Designing an antibody against 7,8-dihydroneopterin aldolase

Our target is bacterial 7,8-dihydroneopterin aldolase, with this sequence: MVTGVDHIEIFGISGRGYHGVLESERVAGQDFSVDLILGVDRAGSRDSLADTVDYSVVAERAHAVLTGEPVDLIETVAERIVDACRDLPGISFMEVAVHKPEAPIAVPFRDVIVRIRREFR

Our starting binder is an antibody Fv: VH: EVQLVQSGAEVKKPGSSVKVSCKASGGIFINYWYSWVRQAPGQGLEWMGGIILIYDMTNYAQKFQGRVTITADESTSTAYMELSSLRSEDTAVYYCARRDLFDVNAGPSWGQGTLVTVSS VL: NFMLTQPHSVSESPGKTVTISCTRSSGNIEYYFVYWYQQRPGSAPTTVIYRKDKRASGVPDRFSGSIDSSSNSASLTISGLKTEDEADYYCQSYEEHGGIIVFGGGTKLTVL

This is the structural model for those sequences.
């Protein structure tokens, strides 16, 4: 049985990306960030890197997607972060929050966040 | 309609410089990405560089780096391209083009072209 | 740092359909905007397709653009060919960083 109580949280993975539908976004870019929540698989319960979630690899892969080839929607960025990490051992689920605080929206706001959760089972 | 009107044809000697203007009408001048594209006789389109005033960005194709200067004057709604150290190979039609940075429903617009002939 | 490759020429009869390809040498073409320009002899280019598949104002609906991710290419398709369609056609895309624009080599369309 894998418990949903234990998880690892990585906040504020940040970088410059070119995601969006506007010419301005594709040419100039903007700052994005990602928050991750990783479910811990019971199989990784020993004090060993071979038996646990390698959160440094997760963070590096998420950053590579965030700063990588552009897409139209940040929903797609979130899905690609999940896909980039799906083959890593020890993760029972992944929650991804992609932040686009500089989104070109004509009204005042603080942030635009797309949040997804995917089970790896 | 959006209109880009370029300066007239020029005949230049090798080693001199040419400055081509592109006056824009319609829309907000700084909301566009202005590009300069040339076409030698019988050849294809070749991007030289472009300018985005709102982001203070100017980029050049590597082939022209050091010889091309692209500027713009918001007060006259005019973009400029200056090409220095002219050679006979620089004989071409020079086009300006612009694309709206913020309107997903607008495609690029082109100027009429400016013939620059480099001969002794 | 990439190239866009187009066939040098294509030809087809009036009323038929032609497709002009534009293959990107590196990076996934799906991730970048693609533009198509028409240039008739002695004239400035005009925009036909922008943003992959959007038709510019005044362009007949027999012109269409598409992306094929499996071949890493964009295509301009012209159905119901007319003699007035005889022109050079250029694709264009750009890098995501710094606003570097790249044109394809151009395709001469002959309507026979």
């Amino acid at each position: 049985m894998v418990t949903g109580v234990d998880h690892i949280e990585i906040f504020g993975i940040s970088g410059r990306g070119y995601h969006g539908v506007l010419e301005s976004e594709r040419v100039a870019g903007q700052d994005f960030s990602v928050d991750l929540i990783l479910g811990v698989d019971r199989a990784g319960s020993r004090d060993s890197l071979a038996d646990t979630v390698d959160y440094s690899v997760v963070a590096e892969r998420a950053h590579a997607v965030l700063t990588g080839e552009p897409v139209d929607l940040i929903e797609t960025v979130a899905e690609r972060i999940v896909d980039a990490c799906r083959d890593l051992p020890g993760i029972s689920f992944m929650e991804v929050a992609v932040h686009k605080p500089e989104a070109p929206i004509a009204v005042p706001f603080r942030d635009v966040i797309v949040r997804i959760r995917r089970e790896f089972r | 309609e959006v209109q880009l009107v370029q300066s007239g044809a020029e005949v230049k000697k090798p080693g001199s410089s040419v400055k081509v203007s592109c006056k824009a009408s319609g829309g907000i001048f700084i909301n566009y990405w202005y590009s300069w594209v040339r076409q030698a006789p019988g050849q294809g389109l070749e991007w030289m560089g472009g300018i985005i005033l709102i982001y203070d960005m100017t980029n050049y194709a590597q082939k022209f780096q050091g010889r091309v200067t692209i500027t713009a004057d918001e007060s006259t709604s005019t973009a400029y391209m200056e090409l220095s150290s002219l050679r006979s190979e620089d004989t071409a039609v020079y086009y300006c083009a612009r694309r709206d940075l913020f309107d997903v429903n607008a495609g690029p617009s082109w100027g009429q072209g400016t013939l620059v002939t480099v001969s002794s | 740092n990439f190239m866009l490759t187009q066939p040098h020429s294509v030809s087809e009869s009036p009323g038929k359909t032609v497709t002009i390809s534009c293959t990107r040498s590196s990076g996934n073409i799906e991730y970048y905007f693609v533009y198509w320009y028409q240039q008739r002899p002695g004239s400035a280019p005009t925009t036909v397709i922008y943003r992959k598949d959007k038709r510019a104002s005044g362009v007949p609906d027999r012109f269409s653009g598409s992306i094929d991710s499996s071949s890493n290419s964009a295509s301009l398709t012209i159905s119901g060919l007319k003699t007035e369609d005889e022109a050079d056609y250029y694709c264009q895309s750009y890098e995501e960083h710094g606003g570097i624009i790249v044109f394809g080599g151009g395709t001469k369309l002959t309507v026979l």

Numbering runs sequentially along each chain, and I label antibody residues VH or VL. Every structure and every change in binding here is a computed prediction, with no measurement behind it.

The site centres on the target's Tyr18 to Ala28, where a loop runs into a helix, and on a second loop carrying Glu69 and Pro70. At the start, VH Trp33, Ile52, Tyr55 and Met57 cover the target helix around Val27 and Ala28, while VH Leu101 and Phe102 meet Ser24. Target Glu23 forms a salt bridge with VH Arg99 and hydrogen bonds with VL Tyr35 and Tyr94. VL Tyr31 and Tyr32 lie against the second loop. Each round modifies the best design so far, which I call the reference.

Round one pairs VL F33S with VL H97W, and is expected to weaken the complex greatly. In the reference, VL Phe33 in CDR-L1 rests against target Val21, Glu23 and Arg26, and VL His97 in CDR-L3 against target Tyr18. The variant cannot be placed reliably on the target, so we have no new contacts to inspect. Serine may leave a hollow, or tryptophan may be too bulky, but we cannot separate the effects.

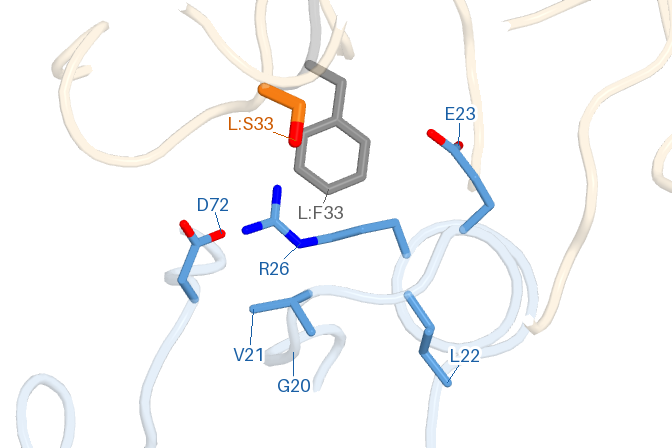
VL F33S near target Val21, Glu23 and Arg26, with the old side chain gray, the new one orange and the target's residues blue. Dashes in these pictures mark polar contacts in a single prediction; some don't hold up in repeat predictions, and the text doesn't count them.

Round two, VH D100T, leaves the predicted stability essentially unchanged. Aspartate and threonine both just graze target Glu23 from CDR-H3, which suggests that the charge here matters little. Elsewhere, VL Tyr31 loses contact with target Val71. We keep the starting design.

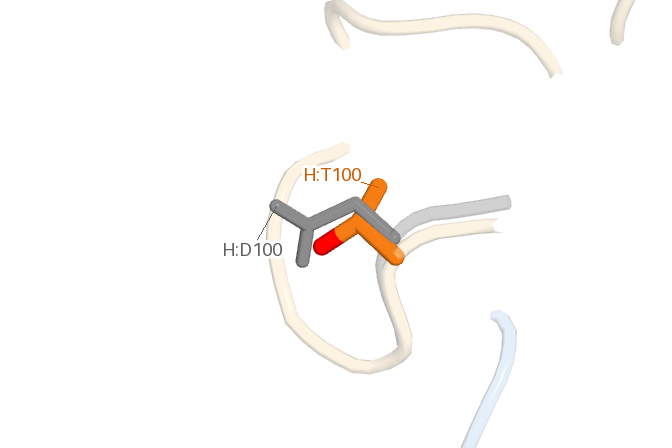
VH D100T, with no target residue close enough to be drawn.

In round three, with VH D100I, VL R51H and VL Y94R, predicted recognition is about equal to that of the reference. VH Ile100 stays peripheral. In CDR-L2, VL His51 gives up the arginine's hydrogen bond to the backbone of target Val21. In CDR-L3, VL Arg94 trades the tyrosine's bond to target Glu23 and packing on Arg26 for a bond to the Arg26 backbone. VH Met57 and VL Tyr32 also lose some packing. Gains and losses may offset each other, and none of these substitutions is kept.

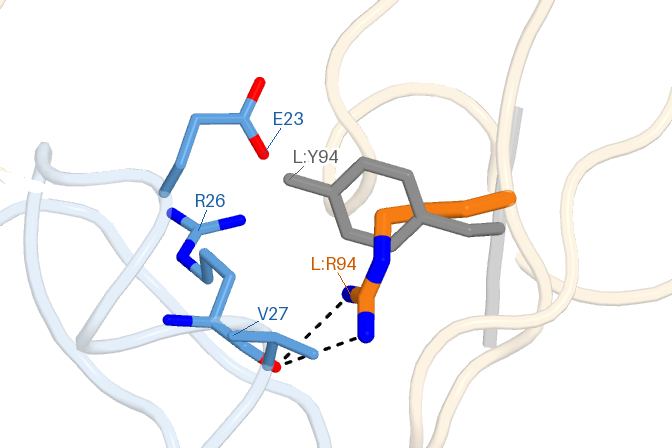
VL Y94R with target Glu23, Arg26 and Val27.

Round four, VL E96K, is expected to strengthen the complex. The original CDR-L3 glutamate hardly reaches target Tyr18 and Glu69, whereas lysine lies against Glu69, and VL Asn28 gains a backbone hydrogen bond to that same residue. Replacing a negative charge with a positive one beside a target carboxylate plausibly explains the gain, which comes even though VH Arg99 loses its salt bridge. This becomes the reference.

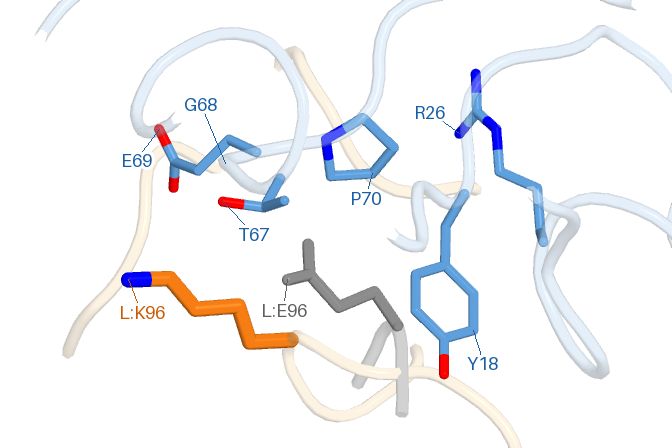
VL E96K with target Tyr18, Gly68 and Glu69.

Round five, VH R99Y, stabilizes the modelled complex. By now this CDR-H3 arginine only leans on target Glu23, and tyrosine does likewise. Around it, VL Tyr94 gains packing on target Glu23 and Val27, and VL Tyr32 on Glu69, while VH Leu101 loses its packing on Glu23. My inference is that a ring fills this space better than an arginine without its salt bridge. We carry the tyrosine forward.

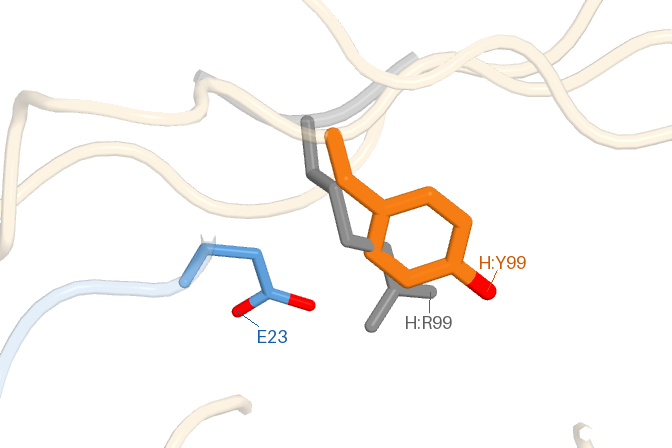
VH R99Y beside target Glu23.

In round six, with VH A106V and VL E95P, predicted recognition improves over the reference. Neither position, in CDR-H3 and CDR-L3 respectively, touches the target consistently before or after. VL Phe33 picks up contact with target Val21, and VH Ile52 loses contact with Val27, which hardly explains the result. Valine and proline restrict the backbone and might steady their loops, but neither can be credited alone. Both join the reference.

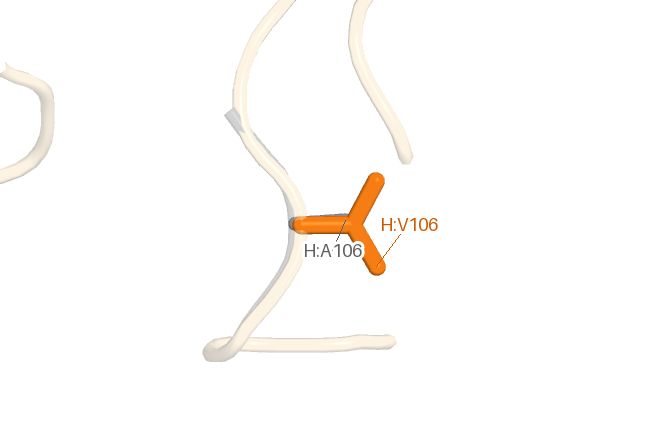
VH A106V, with no target residue near enough to appear.

Round seven, VL Y32S, is expected to weaken the complex severely. This CDR-L1 tyrosine now hydrogen bonds to target Glu69 and lies across Glu69 and Pro70. Serine does neither, and merely brushes Arg26. VL Tyr31 also comes off Glu69, and backbone hydrogen bonds vanish between VH Leu101 and target Glu23 and between VL His97 and target Tyr18. A hydroxyl apparently achieves little here without the reach and surface of the ring. The tyrosine stays.

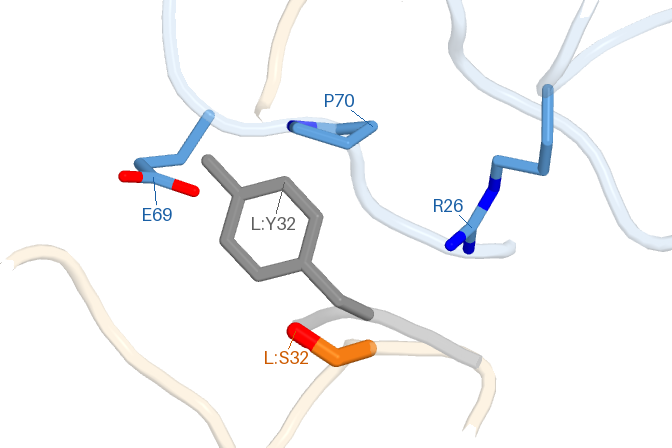
VL Y32S with target Arg26, Glu69 and Pro70.

Round eight combines VL Y31I and VL Y94N, and strongly destabilizes the modelled complex. VL Ile31 keeps the backbone hydrogen bond to target Arg26 and still meets the second loop, but loses the tyrosine's packing and hydrogen bond with target Arg80. VL Asn94 makes no lasting contact where tyrosine engaged target Glu23 and Val27. VL Asn28 and Tyr32 lose their bonds to target Glu69 as well. Both replacements may simply be too short, though their shares of the damage are unknown. We keep neither.

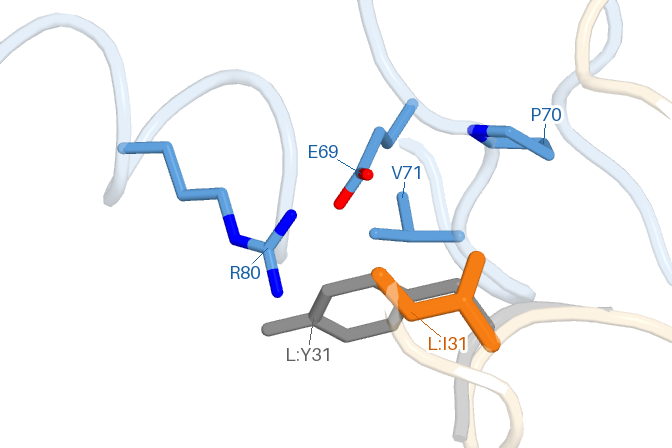
VL Y31I with target Glu69, Pro70, Val71 and Arg80.

In round nine, with VL G98I, predicted recognition is far poorer than in the reference. The glycine in CDR-L3 skims target Tyr18, Arg26 and Val27, and isoleucine adds no firm contact. Meanwhile, VL Tyr94 loses its packing on Val27, and VL His97 its backbone bond to Tyr18. The loop probably needs the small size or backbone freedom of glycine to position these neighbours, and the reference stands.

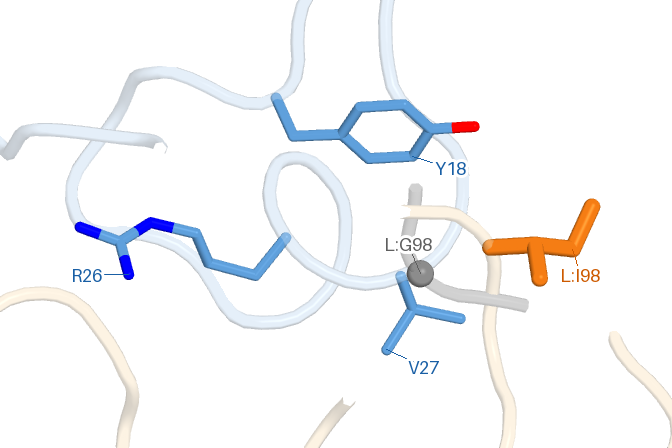
VL G98I with target Tyr18, Arg26 and Val27.

Round ten, VH L101E with VL N28K, is expected to weaken the complex greatly. VH Leu101 in CDR-H3 bonds backbone to backbone with target Glu23 and Ser24. Glutamate still touches and hydrogen bonds to Ser24, but that main-chain pairing is gone, and VH Phe102 lifts off Ser24. In CDR-L1, VL Lys28 loses the asparagine's backbone bond to target Glu69, and VL Lys96 slips off Glu69 too. A new acid near target Glu23 could be repelled, although this round does not isolate it. Both substitutions are dropped.

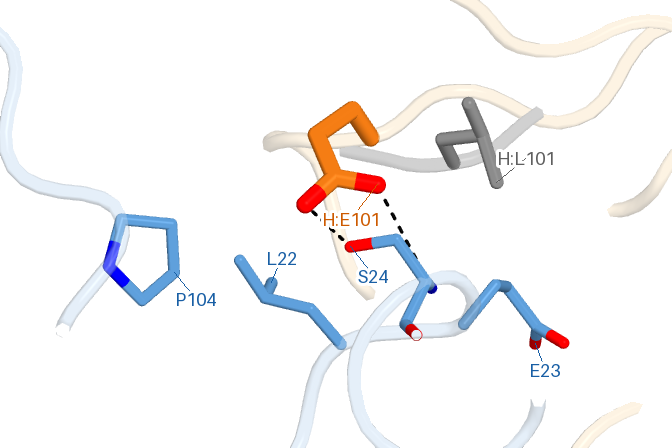
VH L101E with target Leu22, Glu23 and Ser24.

Round eleven, VL Y32R, sharply destabilizes the modelled complex. Arginine forms a salt bridge with target Glu69 and keeps contact with Pro70. However, the tyrosine's packing on Glu69 disappears, VL Asn28 and Lys96 lose their hold on that residue, and VL His97 loses its backbone bond to target Tyr18. Taken with the serine result, this suggests that tyrosine supports an arrangement of neighbours that a complementary charge cannot replace. The reference is unchanged.

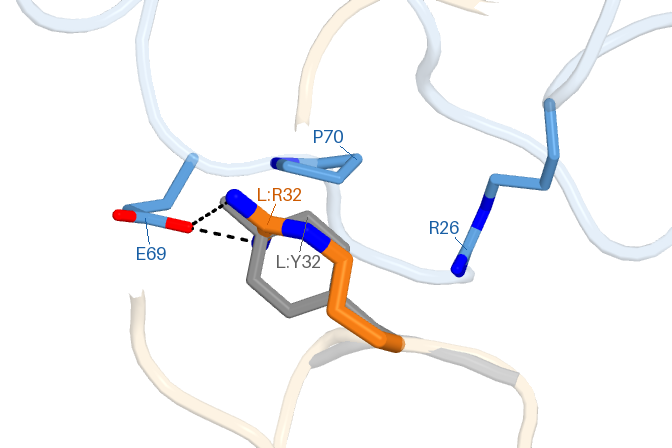
VL Y32R with target Arg26, Glu69 and Pro70.

In round twelve, with VH Y55L, VL G27Y and VL G98E, predicted recognition is much poorer than in the reference. VH Tyr55 in CDR-H2 covers target Ser24 and Ala28, while leucine scarcely reaches Ala28. The glycine positions, both marginal before, gain contacts: VL Tyr27 rests on target Glu69, and VL Glu98 makes a backbone hydrogen bond to Tyr18. Yet VH Phe102, VL Tyr32 and VL Phe33 all lose packing. This fits a need for VL Gly98, though the other substitutions may contribute. None goes forward.

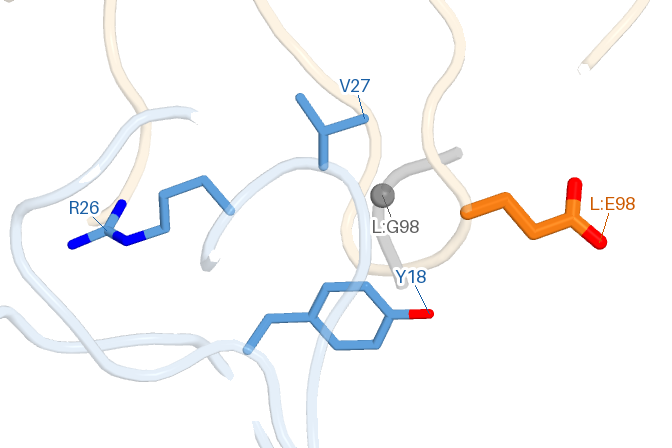
VL G98E with target Tyr18, Arg26 and Val27.

Round thirteen, VL N28R, is expected to leave the complex about as stable as before. Arginine preserves the asparagine's backbone hydrogen bond to target Glu69 and adds nothing. Positive charge alone therefore seems neither to help nor to hurt here, which hints that round ten suffered for some other reason. We retain the reference.

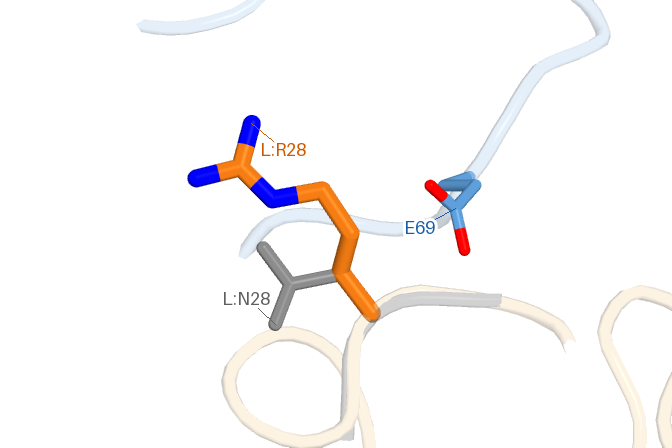
VL N28R beside target Glu69.

Round fourteen brings VH I54L, VL N28H and VL H97D, and stabilizes the modelled complex. VH position 54 in CDR-H2 has no persistent target contact with either side chain. VL His28 keeps the backbone bond to target Glu69 and adds further hydrogen bonding and packing there. VL Asp97 preserves the histidine's backbone bond and packing with target Tyr18. The closer fit around Glu69 is a plausible explanation, but no variant tests it alone. All three enter the reference.

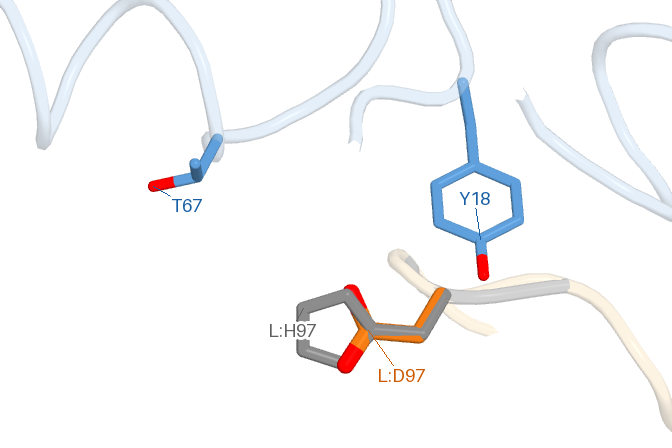
VL H97D with target Tyr18 and Thr67.

In round fifteen, with VH L101Y, VH F102E and VL Y94E, predicted recognition falls far below that of the reference. The original residues together engage target Glu23, Ser24 and Val27, and the variant yields no trustworthy bound arrangement to compare. Adding carboxylates near Glu23 while removing aromatic packing could be responsible, as could the extra bulk at VH position 101. We discard all three.

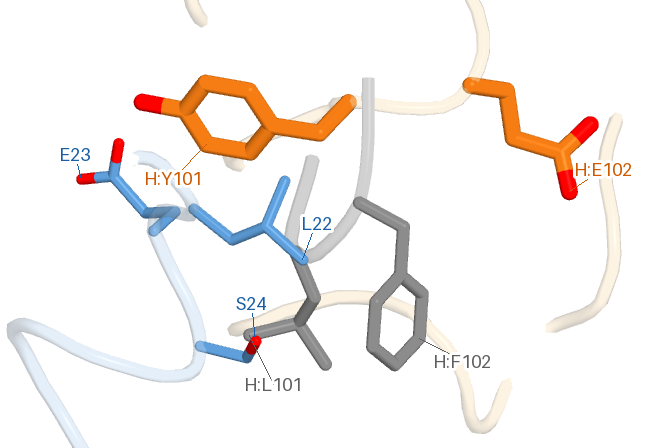
VH L101Y and VH F102E, laid onto the earlier design's pose, with target Leu22, Glu23 and Ser24.

The best design overall is the one from round fourteen. It carries VH I54L, R99Y and A106V, and VL N28H, E95P, E96K and H97D. It is predicted to bind far better than the starting antibody, and its interface is modelled with confidence.

Here is its sequence: VH: EVQLVQSGAEVKKPGSSVKVSCKASGGIFINYWYSWVRQAPGQGLEWMGGIILLYDMTNYAQKFQGRVTITADESTSTAYMELSSLRSEDTAVYYCARYDLFDVNVGPSWGQGTLVTVSS VL: NFMLTQPHSVSESPGKTVTISCTRSSGHIEYYFVYWYQQRPGSAPTTVIYRKDKRASGVPDRFSGSIDSSSNSASLTISGLKTEDEADYYCQSYPKDGGIIVFGGGTKLTVL

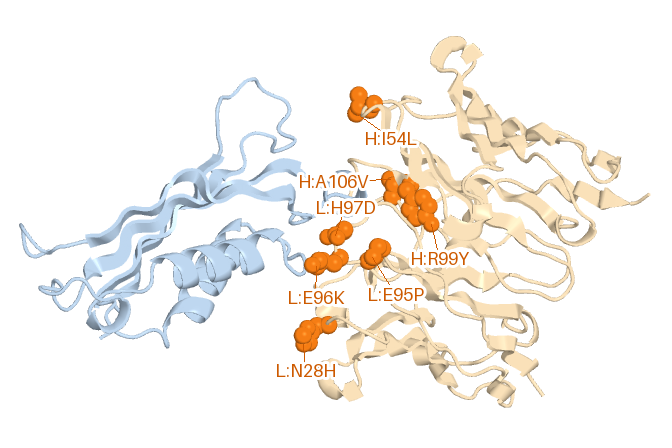
The whole final complex, with the target pale blue, the binder pale orange and the side chains that differ from the start as orange spheres.

So what does this target want? Around target Glu69 and Pro70, the predictions favor tyrosine at VL 32 and lysine at VL 96, both supported by single substitutions, accompanied by VL His28 and Tyr31. Around target Glu23, they favor tyrosine at VH 99, with hydroxyls supplied by VL Tyr35 and Tyr94, although arginine at VL 94 is tolerated in one combination. The best design also pairs the backbone of VH Leu101 with target Glu23 and Ser24, and covers the helix and adjoining loop with aromatic or nonpolar side chains: VH Trp33, Tyr55, Met57, Phe102 and Val104, and VL Phe33. Near target Tyr18, the predictions favor keeping glycine at VL 98.

They argue against swapping the contacting aromatics for small residues, against adding bulk at VL 98 and, on evidence from combined substitutions only, against new acids near target Glu23. Positive charge near target Glu69 is favored where it replaces an acid, and disfavored where it costs the ring of VL Tyr32.